This site on a bacterial family 2 glycosyltransferase poses a problem of mixed chemistry. Acidic and basic side chains crowd around a short strand, its adjoining loop and nearby helices, leaving only scattered nonpolar surface. An antibody Fv must pack against that surface while accommodating charges of both signs. All structures and binding effects described here come from computation, not experiment.

Target sequence: MTEQHPLVSIVIPCYNHAQFVQETIQSVIDQDYENIELIIIDDGSKDNSVEVIQEMIPACEERFVRFEFRYRPNKGLCATLNEALEWCEGEYFSPIASDDILISHKTRKQVCL

Starting Fv: VH: EVQLVESGGGLVKPGGSLKLSCTASGFRFSKEEMSWVRQTPEKRLEWVAFISGSSREIYYPDTVKGRFTISRDNAENTLYLQMSSLKSEDTAIYYCARGIYTPFQYWGLGTTLTVSS VL: DIQMTQSPSSLSASLGGRVTITCKASQDVSNFLAWYQHKPGKGPRLLIHYAKLLAPGIPSRFSGSGSGRDYSFSISNLEPEDVATYYCLQLYSDLSFGAGTKLELK

Backbone model:
């Protein structure tokens, strides 16, 4: 239990970002804030996004207090974010685009006590 | 370890009713989508019911819609299938199965329903 | 309603050999396809998901390929424990299974 540190929910919606999504995931793994749950939802990618995300699953399961990866037919970004929000249990919610990178202390600053 | 244990199968006459149970352990049951899948005597597999963790989404194929009801008790970690108006075509081994995203990675051993006069 | 046509319905092969099973969908299922092994008295075992990804703990002698409507599953270096019935499942819409393929060793 990470006492005194609220849970942060990070969400990565993914669509056709096979070239970038591993770096995005790694940047969440590399956050200096420990108490993170992560959900990745592939919104029906036509490239090999699902395959490259699958390669990261062991690292995500080790790093995060709770982790899930989903893939399903395309429903659009709004539906994907709403689906992720229903999964989230954190006090803070942080969506990140599958081609974006977080610097290592960003999560800690967003929670700031 | 994940375990799924079905029970409640038996012999029923056509038109009868039966309720199957599936007890779950080793995971956060209330957070997982659950399904019933059956294997017919012809060795075909058929999906027969789906329920989300909160029971807000429930789906059936047309072959059982109106006759079968899936439900869950998250406090007891138990999945149910209430079957009514049973037909000989419902004779099968019934499995409970977990998940959709790593699809049906965990299954029980099954419980047998026989519908015969 | 998506129909899955699985072939062959049965096959027989030698230890150490290779077999291939196919599934054809009545419409594009966009790699939302899984392969299962089923032995009597046990629940089915997931082998392949998303057409070509190995499930956890599954050895690489199992493989899947295909896209669109046409999918294949192969076992190389056949072992005695591979005697089973194999099924494809589409998960694109209203889940449906292929009819199954019974594998026996010569």

HC and LC mark the binder's heavy and light chains, and unprefixed residues belong to the target. Numbering is sequential along each chain. Each candidate is made from, and compared with, the best design so far, called the template.

## Candidate 1

HC tyrosine 101 goes to valine, LC tyrosine 50 to alanine and LC leucine 53 to proline. HC Tyr101 packs against Arg70 and hydrogen-bonds to Tyr71 and Glu83, LC Tyr50 covers Val50, Glu51 and Tyr71, and LC Leu53 meets Gln54.

The predicted loss is large, and no reliable pose emerges. Removing two rings probably strips away much of the packing, though the proline may contribute.

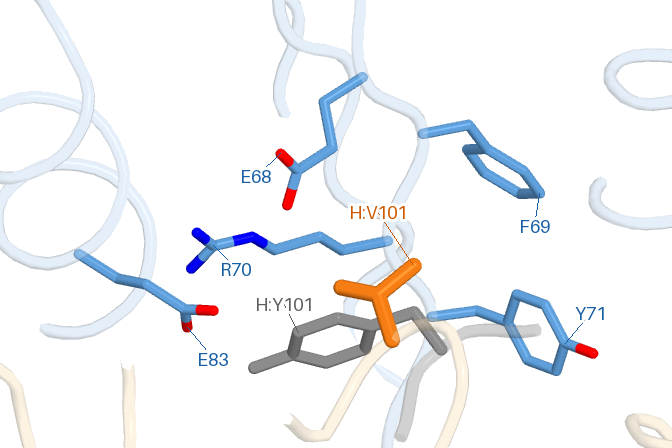
HC tyrosine 101 to valine near Arg70, Tyr71 and Glu83, with old side chains gray, new ones orange and target residues blue. Only one of the repeated predictions is pictured each time, with dashes for its possible hydrogen bonds; the text goes by what most predictions agree on, which may be fewer bonds.

## Candidate 2

LC phenylalanine 32 goes to aspartate, LC lysine 52 to tyrosine and LC tyrosine 92 to tryptophan. LC Phe32 lies across Tyr71, Arg72 and Pro73, LC Lys52 forms a salt bridge with Glu51, and LC Tyr92 touches Pro73.

Computed binding falls sharply, leaving the placement uncertain. Losing both a packing ring and a charge pair is a plausible cause.

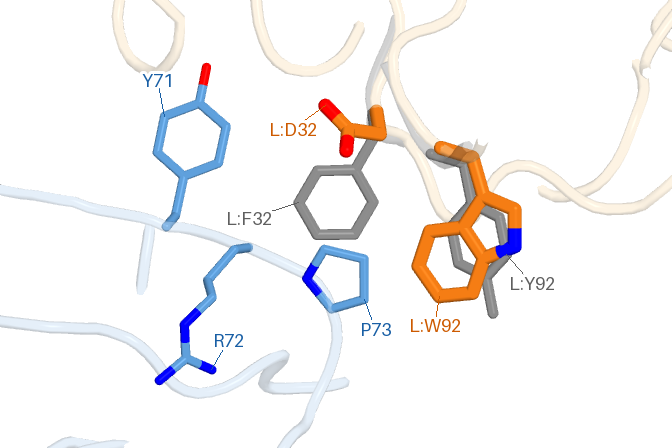
LC phenylalanine 32 to aspartate and LC tyrosine 92 to tryptophan, laid onto the template's pose beside Tyr71, Arg72 and Pro73.

## Candidate 3

HC tyrosine 101 goes to glutamine and LC histidine 49 to tryptophan. Both original residues hydrogen-bond to Tyr71, and LC His49, a framework residue, also packs against it.

The pair is predicted to be very harmful, with no dependable pose. Glutamine lacks the ring that covers Arg70, and tryptophan may crowd Tyr71. Either could be responsible.

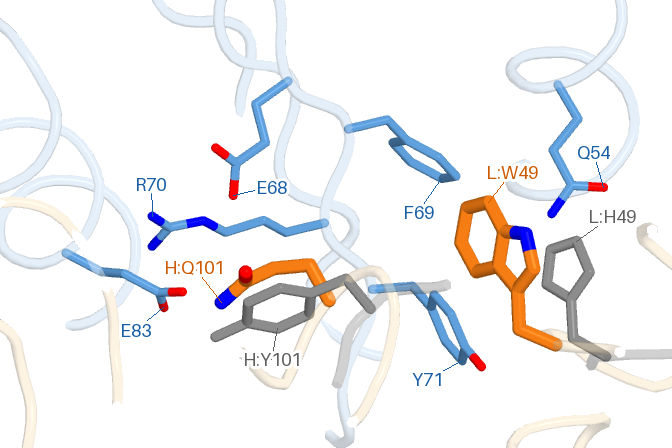
HC tyrosine 101 to glutamine and LC histidine 49 to tryptophan, near Gln54, Arg70 and Tyr71.

## Candidate 4

The one change is HC glutamate 32 to glutamine, at a CDR-H1 position with no steady target contact.

Computed binding goes up, and this becomes the template. HC Gln32 hydrogen-bonds to Glu68, probably because an amide can donate to a carboxylate that glutamate would repel. Neighboring HC Lys31 gives up its Glu89 salt bridge but gains hydrogen bonds to Arg70 and the Glu86 backbone.

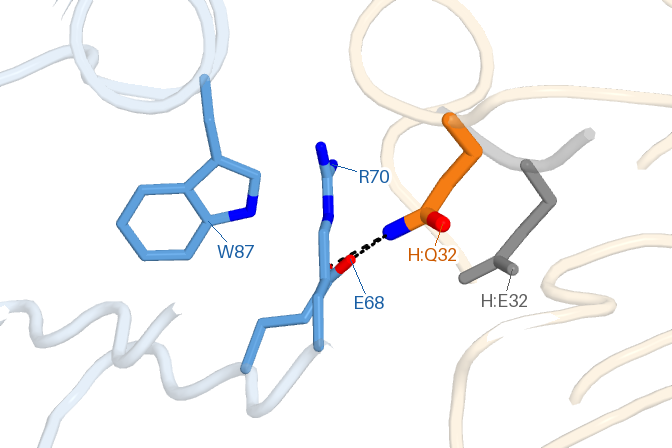
HC glutamate 32 to glutamine, with Glu68, Arg70 and Trp87.

## Candidate 5

HC arginine 28 goes to tyrosine and HC proline 103 to arginine. HC Arg28 pairs with Glu89 but lies against the like-charged Arg66, while HC Pro103 packs on Phe69.

The result is a predicted loss. HC Tyr28 finds no lasting contact, and HC Arg103 bonds to the Phe69 backbone. Hydrogen bonds from HC Lys31 to Arg70, HC Gln32 to Glu68 and HC Tyr101 to Tyr71 disappear, suggesting a disturbed fit along the strand.

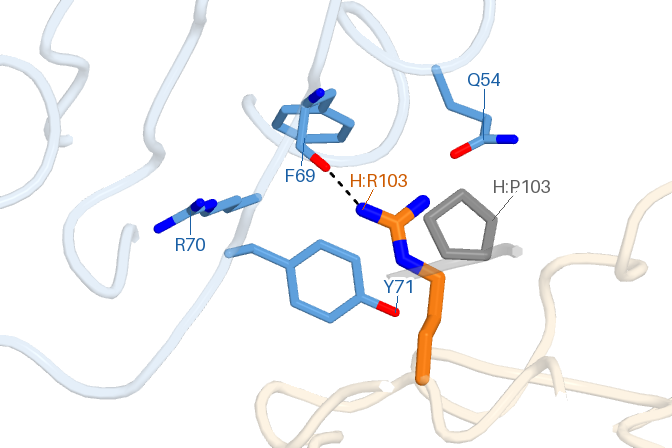
HC proline 103 to arginine near Phe69 and Tyr71, with the template laid onto the new pose.

## Candidate 6

HC threonine 102 goes to glutamine, LC phenylalanine 32 to tyrosine and LC lysine 52 to arginine. The old residues contact Arg70, the Tyr71–Pro73 stretch and Glu51, respectively.

Together they are predicted to be helpful, and all enter the template. HC Gln102 reaches Glu68 with a hydrogen bond, LC Tyr32 keeps the ring packing while bonding to the Arg72 backbone, and LC Arg52 preserves the salt bridge. The added polar contacts may explain the gain, but no single change can claim it.

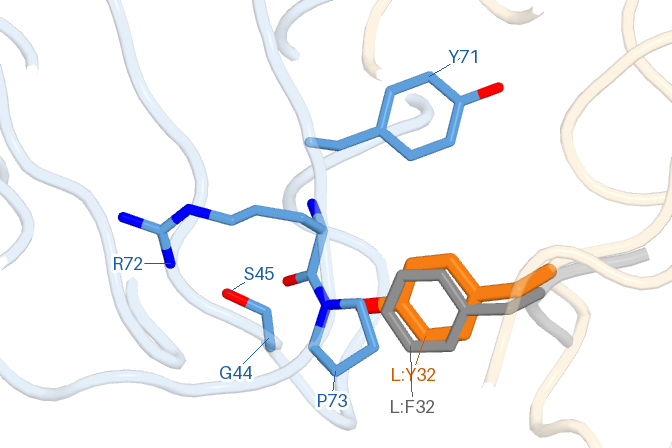
LC phenylalanine 32 to tyrosine, against Tyr71, Arg72 and Pro73.

## Candidate 7

LC tyrosine 32 to glutamine replaces the ring that spans Tyr71, Arg72 and Pro73 and bonds to the Arg72 backbone.

Computed binding drops steeply. Glutamine touches the same residues but loses the hydrogen bond, and its flexible chain probably packs less well than a flat ring.

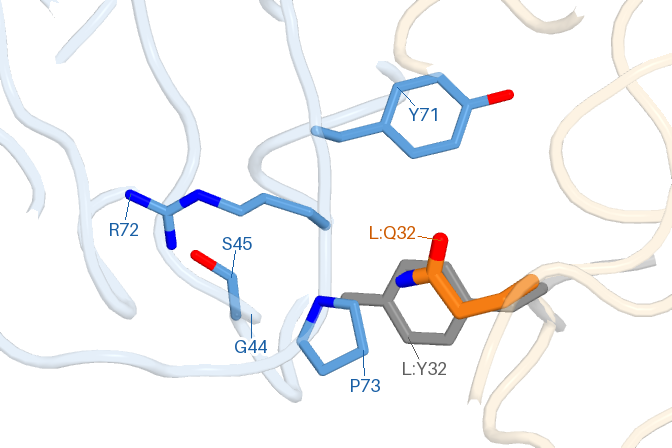
LC tyrosine 32 to glutamine, beside Tyr71, Arg72 and Pro73.

## Candidate 8

HC tyrosine 101 goes to tryptophan, LC histidine 49 to tyrosine and LC leucine 91 to tyrosine. In this template HC Tyr101 packs on Arg70 and Arg72 and bonds to Lys75, LC His49 holds Tyr71, and LC Leu91 grazes Pro73.

A large predicted loss follows, despite new hydrogen bonds from HC Trp101 to Glu68, LC Tyr49 to Gln54 and LC Tyr91 to Tyr71. All three larger side chains press on Tyr71 and may overfill the space around it. The Lys75 bond and HC Gln32's bond to Glu68 are lost.

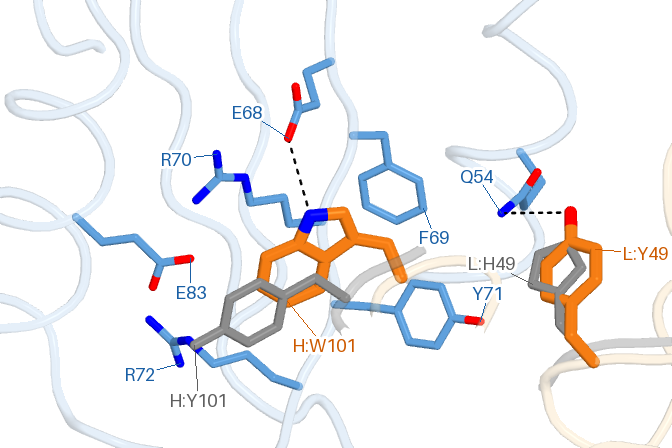
HC tyrosine 101 to tryptophan and LC histidine 49 to tyrosine, near Gln54, Glu68, Arg70 and Tyr71.

## Candidate 9

HC arginine 28 goes to threonine and HC isoleucine 100 to glycine. The arginine still sits between Arg66 and Glu89, while the isoleucine has no steady target contact.

This is a predicted gain, and both changes carry forward. HC Thr28 only brushes Glu89, and HC Gly100 makes no steady contact, but HC Gln102 now packs on Arg70 and bonds to the Tyr71 backbone. Glycine may let CDR-H3 settle differently. Relief of repulsion from Arg66 may also help, although candidate 5 removes that charge too and fares worse.

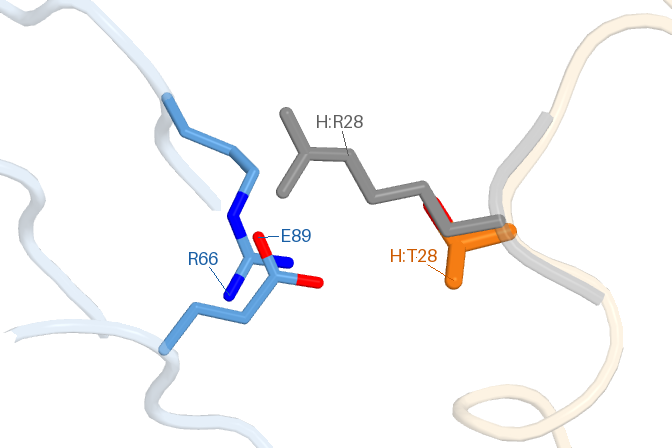
HC arginine 28 to threonine, with Arg66 and Glu89.

## Candidate 10

HC proline 103, now resting against Tyr71, goes to tryptophan.

The change is predicted to be strongly harmful. Tryptophan still packs on Tyr71, but HC Lys31, HC Gln32 and HC Tyr101 lose their hydrogen bonds to Arg70, Glu68 and Lys75. As with arginine here, a bulky replacement for rigid proline seems to unsettle the neighboring contacts.

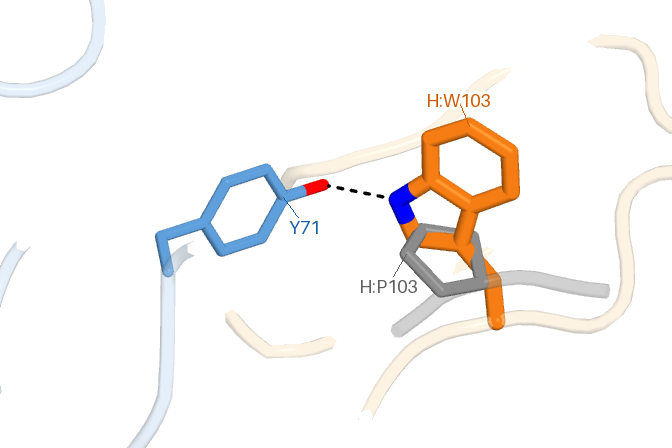
HC proline 103 to tryptophan, next to Tyr71.

## Candidate 11

In CDR-L2, LC tyrosine 50 goes to glutamate, LC arginine 52 to serine and LC leucine 53 to isoleucine. Between them, the originals cover Val50, Glu51, Gln54 and Tyr71.

Computed binding goes far down, and the pose becomes unreliable. The changes remove a ring and a positive charge while placing an acid near Glu51, which probably mismatches this helix.

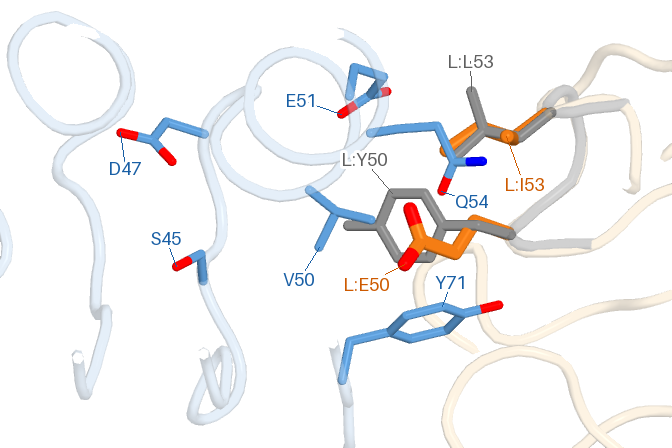
LC tyrosine 50 to glutamate and LC leucine 53 to isoleucine, laid onto the template's pose near Val50, Glu51, Gln54 and Tyr71.

## Candidate 12

HC glutamate 57 goes to aspartate and LC leucine 54 to asparagine. The glutamate forms a salt bridge with Lys75, and the leucine lightly touches Gln54.

The pair is predicted to be harmful. HC Asp57 scarcely reaches Lys75, and LC Asn54 has no steady partner. Aspartate appears too short for the bridge, though the LC change may also count.

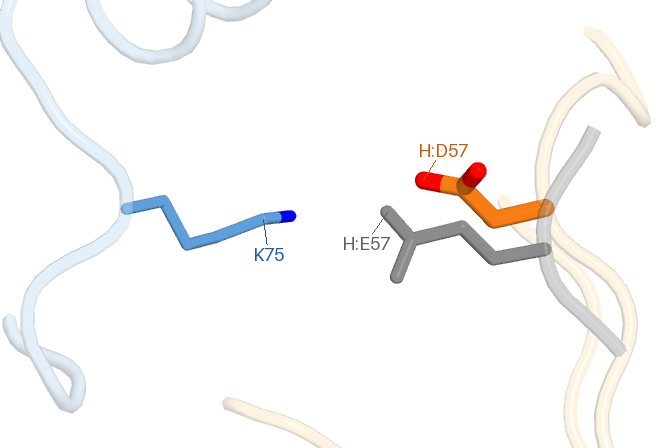
HC glutamate 57 to aspartate, opposite Lys75.

## Candidate 13

HC lysine 31 goes to arginine. The lysine packs on Trp87 and Glu89, and hydrogen-bonds to Arg70 and the Glu86 backbone.

Although the charge is unchanged, the predicted loss is large. Arginine gains a Glu89 salt bridge and a bond to the Cys88 backbone, but loses the Arg70 bond and approaches Arg66. Its longer reach likely brings repulsion and shifts the fit, since HC Tyr101's bond to Lys75 also goes.

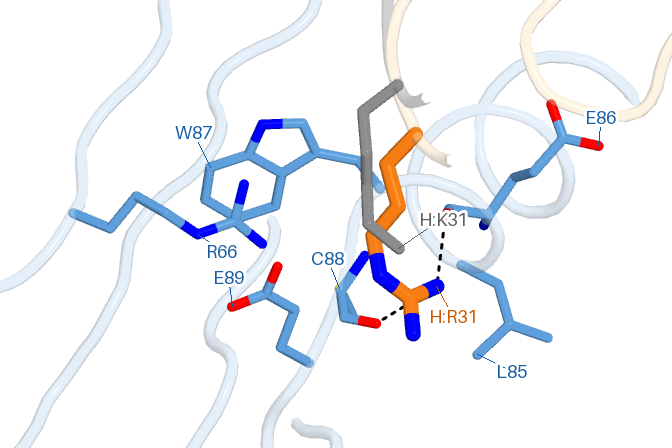
HC lysine 31 to arginine, among Arg66, Glu86, Trp87, Cys88 and Glu89.

## Candidate 14

HC glutamine 102 and LC arginine 52 both go to serine. The first engages Arg70 and the Tyr71 backbone, and the second pairs with Glu51.

Computed binding declines heavily. Neither serine holds a target contact, presumably for lack of reach, and their shares of the loss cannot be separated.

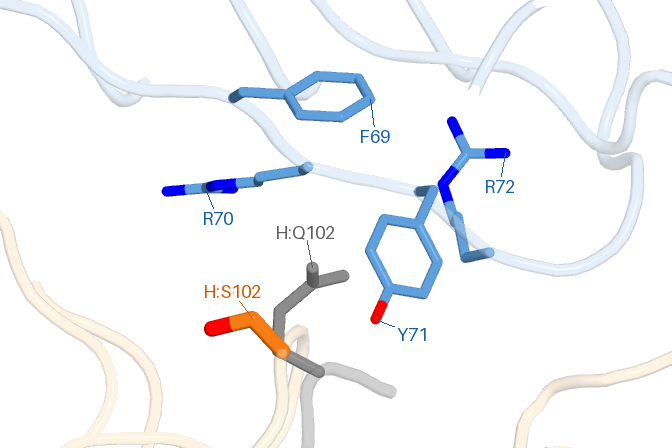
HC glutamine 102 to serine, near Arg70 and Tyr71.

## Candidate 15

LC tyrosine 32 goes to isoleucine, at the position that covers Tyr71 through Pro73 and bonds to the Arg72 backbone.

This brings a large predicted loss. Isoleucine keeps Arg72 and Pro73 but loses Tyr71 and the hydrogen bond, and HC Glu57's bridge to Lys75 breaks. With glutamine also faring poorly, the position seems to need a ring, beyond polarity or hydrophobicity alone.

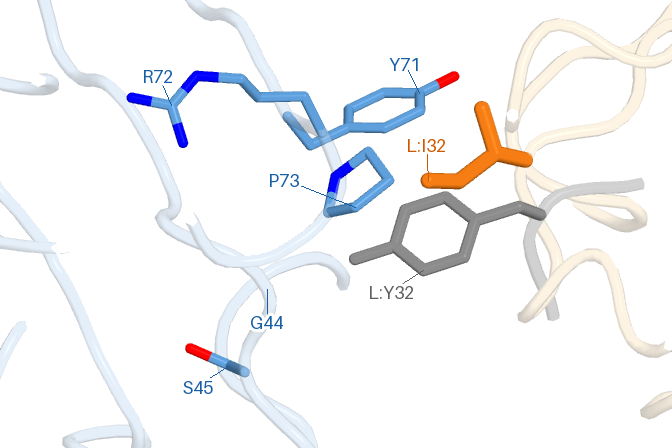
LC tyrosine 32 to isoleucine, alongside Tyr71, Arg72 and Pro73.

## The resulting design

Candidate 9 is the best overall, with a confidently modelled interface and predicted binding far above the start. It carries HC Thr28, HC Gln32, HC Gly100, HC Gln102, LC Tyr32 and LC Arg52.

Final Fv: VH: EVQLVESGGGLVKPGGSLKLSCTASGFTFSKQEMSWVRQTPEKRLEWVAFISGSSREIYYPDTVKGRFTISRDNAENTLYLQMSSLKSEDTAIYYCARGGYQPFQYWGLGTTLTVSS VL: DIQMTQSPSSLSASLGGRVTITCKASQDVSNYLAWYQHKPGKGPRLLIHYARLLAPGIPSRFSGSGSGRDYSFSISNLEPEDVATYYCLQLYSDLSFGAGTKLELK

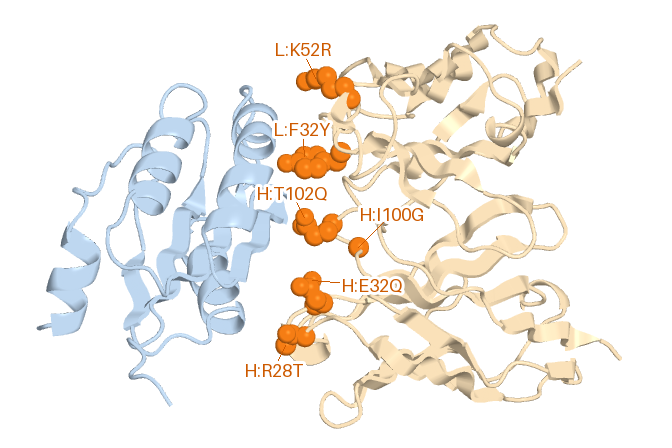
The whole final complex, with the target pale blue, the binder pale orange and side chains that differ from the start as orange spheres.

## What this target wants

The predictions favor a closely fitted, largely aromatic cover over Arg70 through Pro73. Single changes support tyrosine at LC 32 and compact proline at HC 103. HC Tyr101, HC Gln102, LC His49, LC Tyr50 and LC Tyr92 complete the cover, though their evidence comes from combined changes.

Around this center, the predictions favor polar groups of suitable charge and length: neutral glutamine at HC 32 for Glu68, and lysine at HC 31 against Trp87 and Glu89. The best design also pairs LC Arg52 with Glu51, HC Arg56 with Glu86 and HC Glu57 with Lys75. Threonine at HC 28 and glycine at HC 100 are favored as a pair.

The predictions argue against acids facing Glu68 or Glu51, positive charge reaching toward Arg66, shortened side chains at salt bridges, and extra bulk around Tyr71. New contacts offer little when they displace the hydrogen bonds already holding the strand.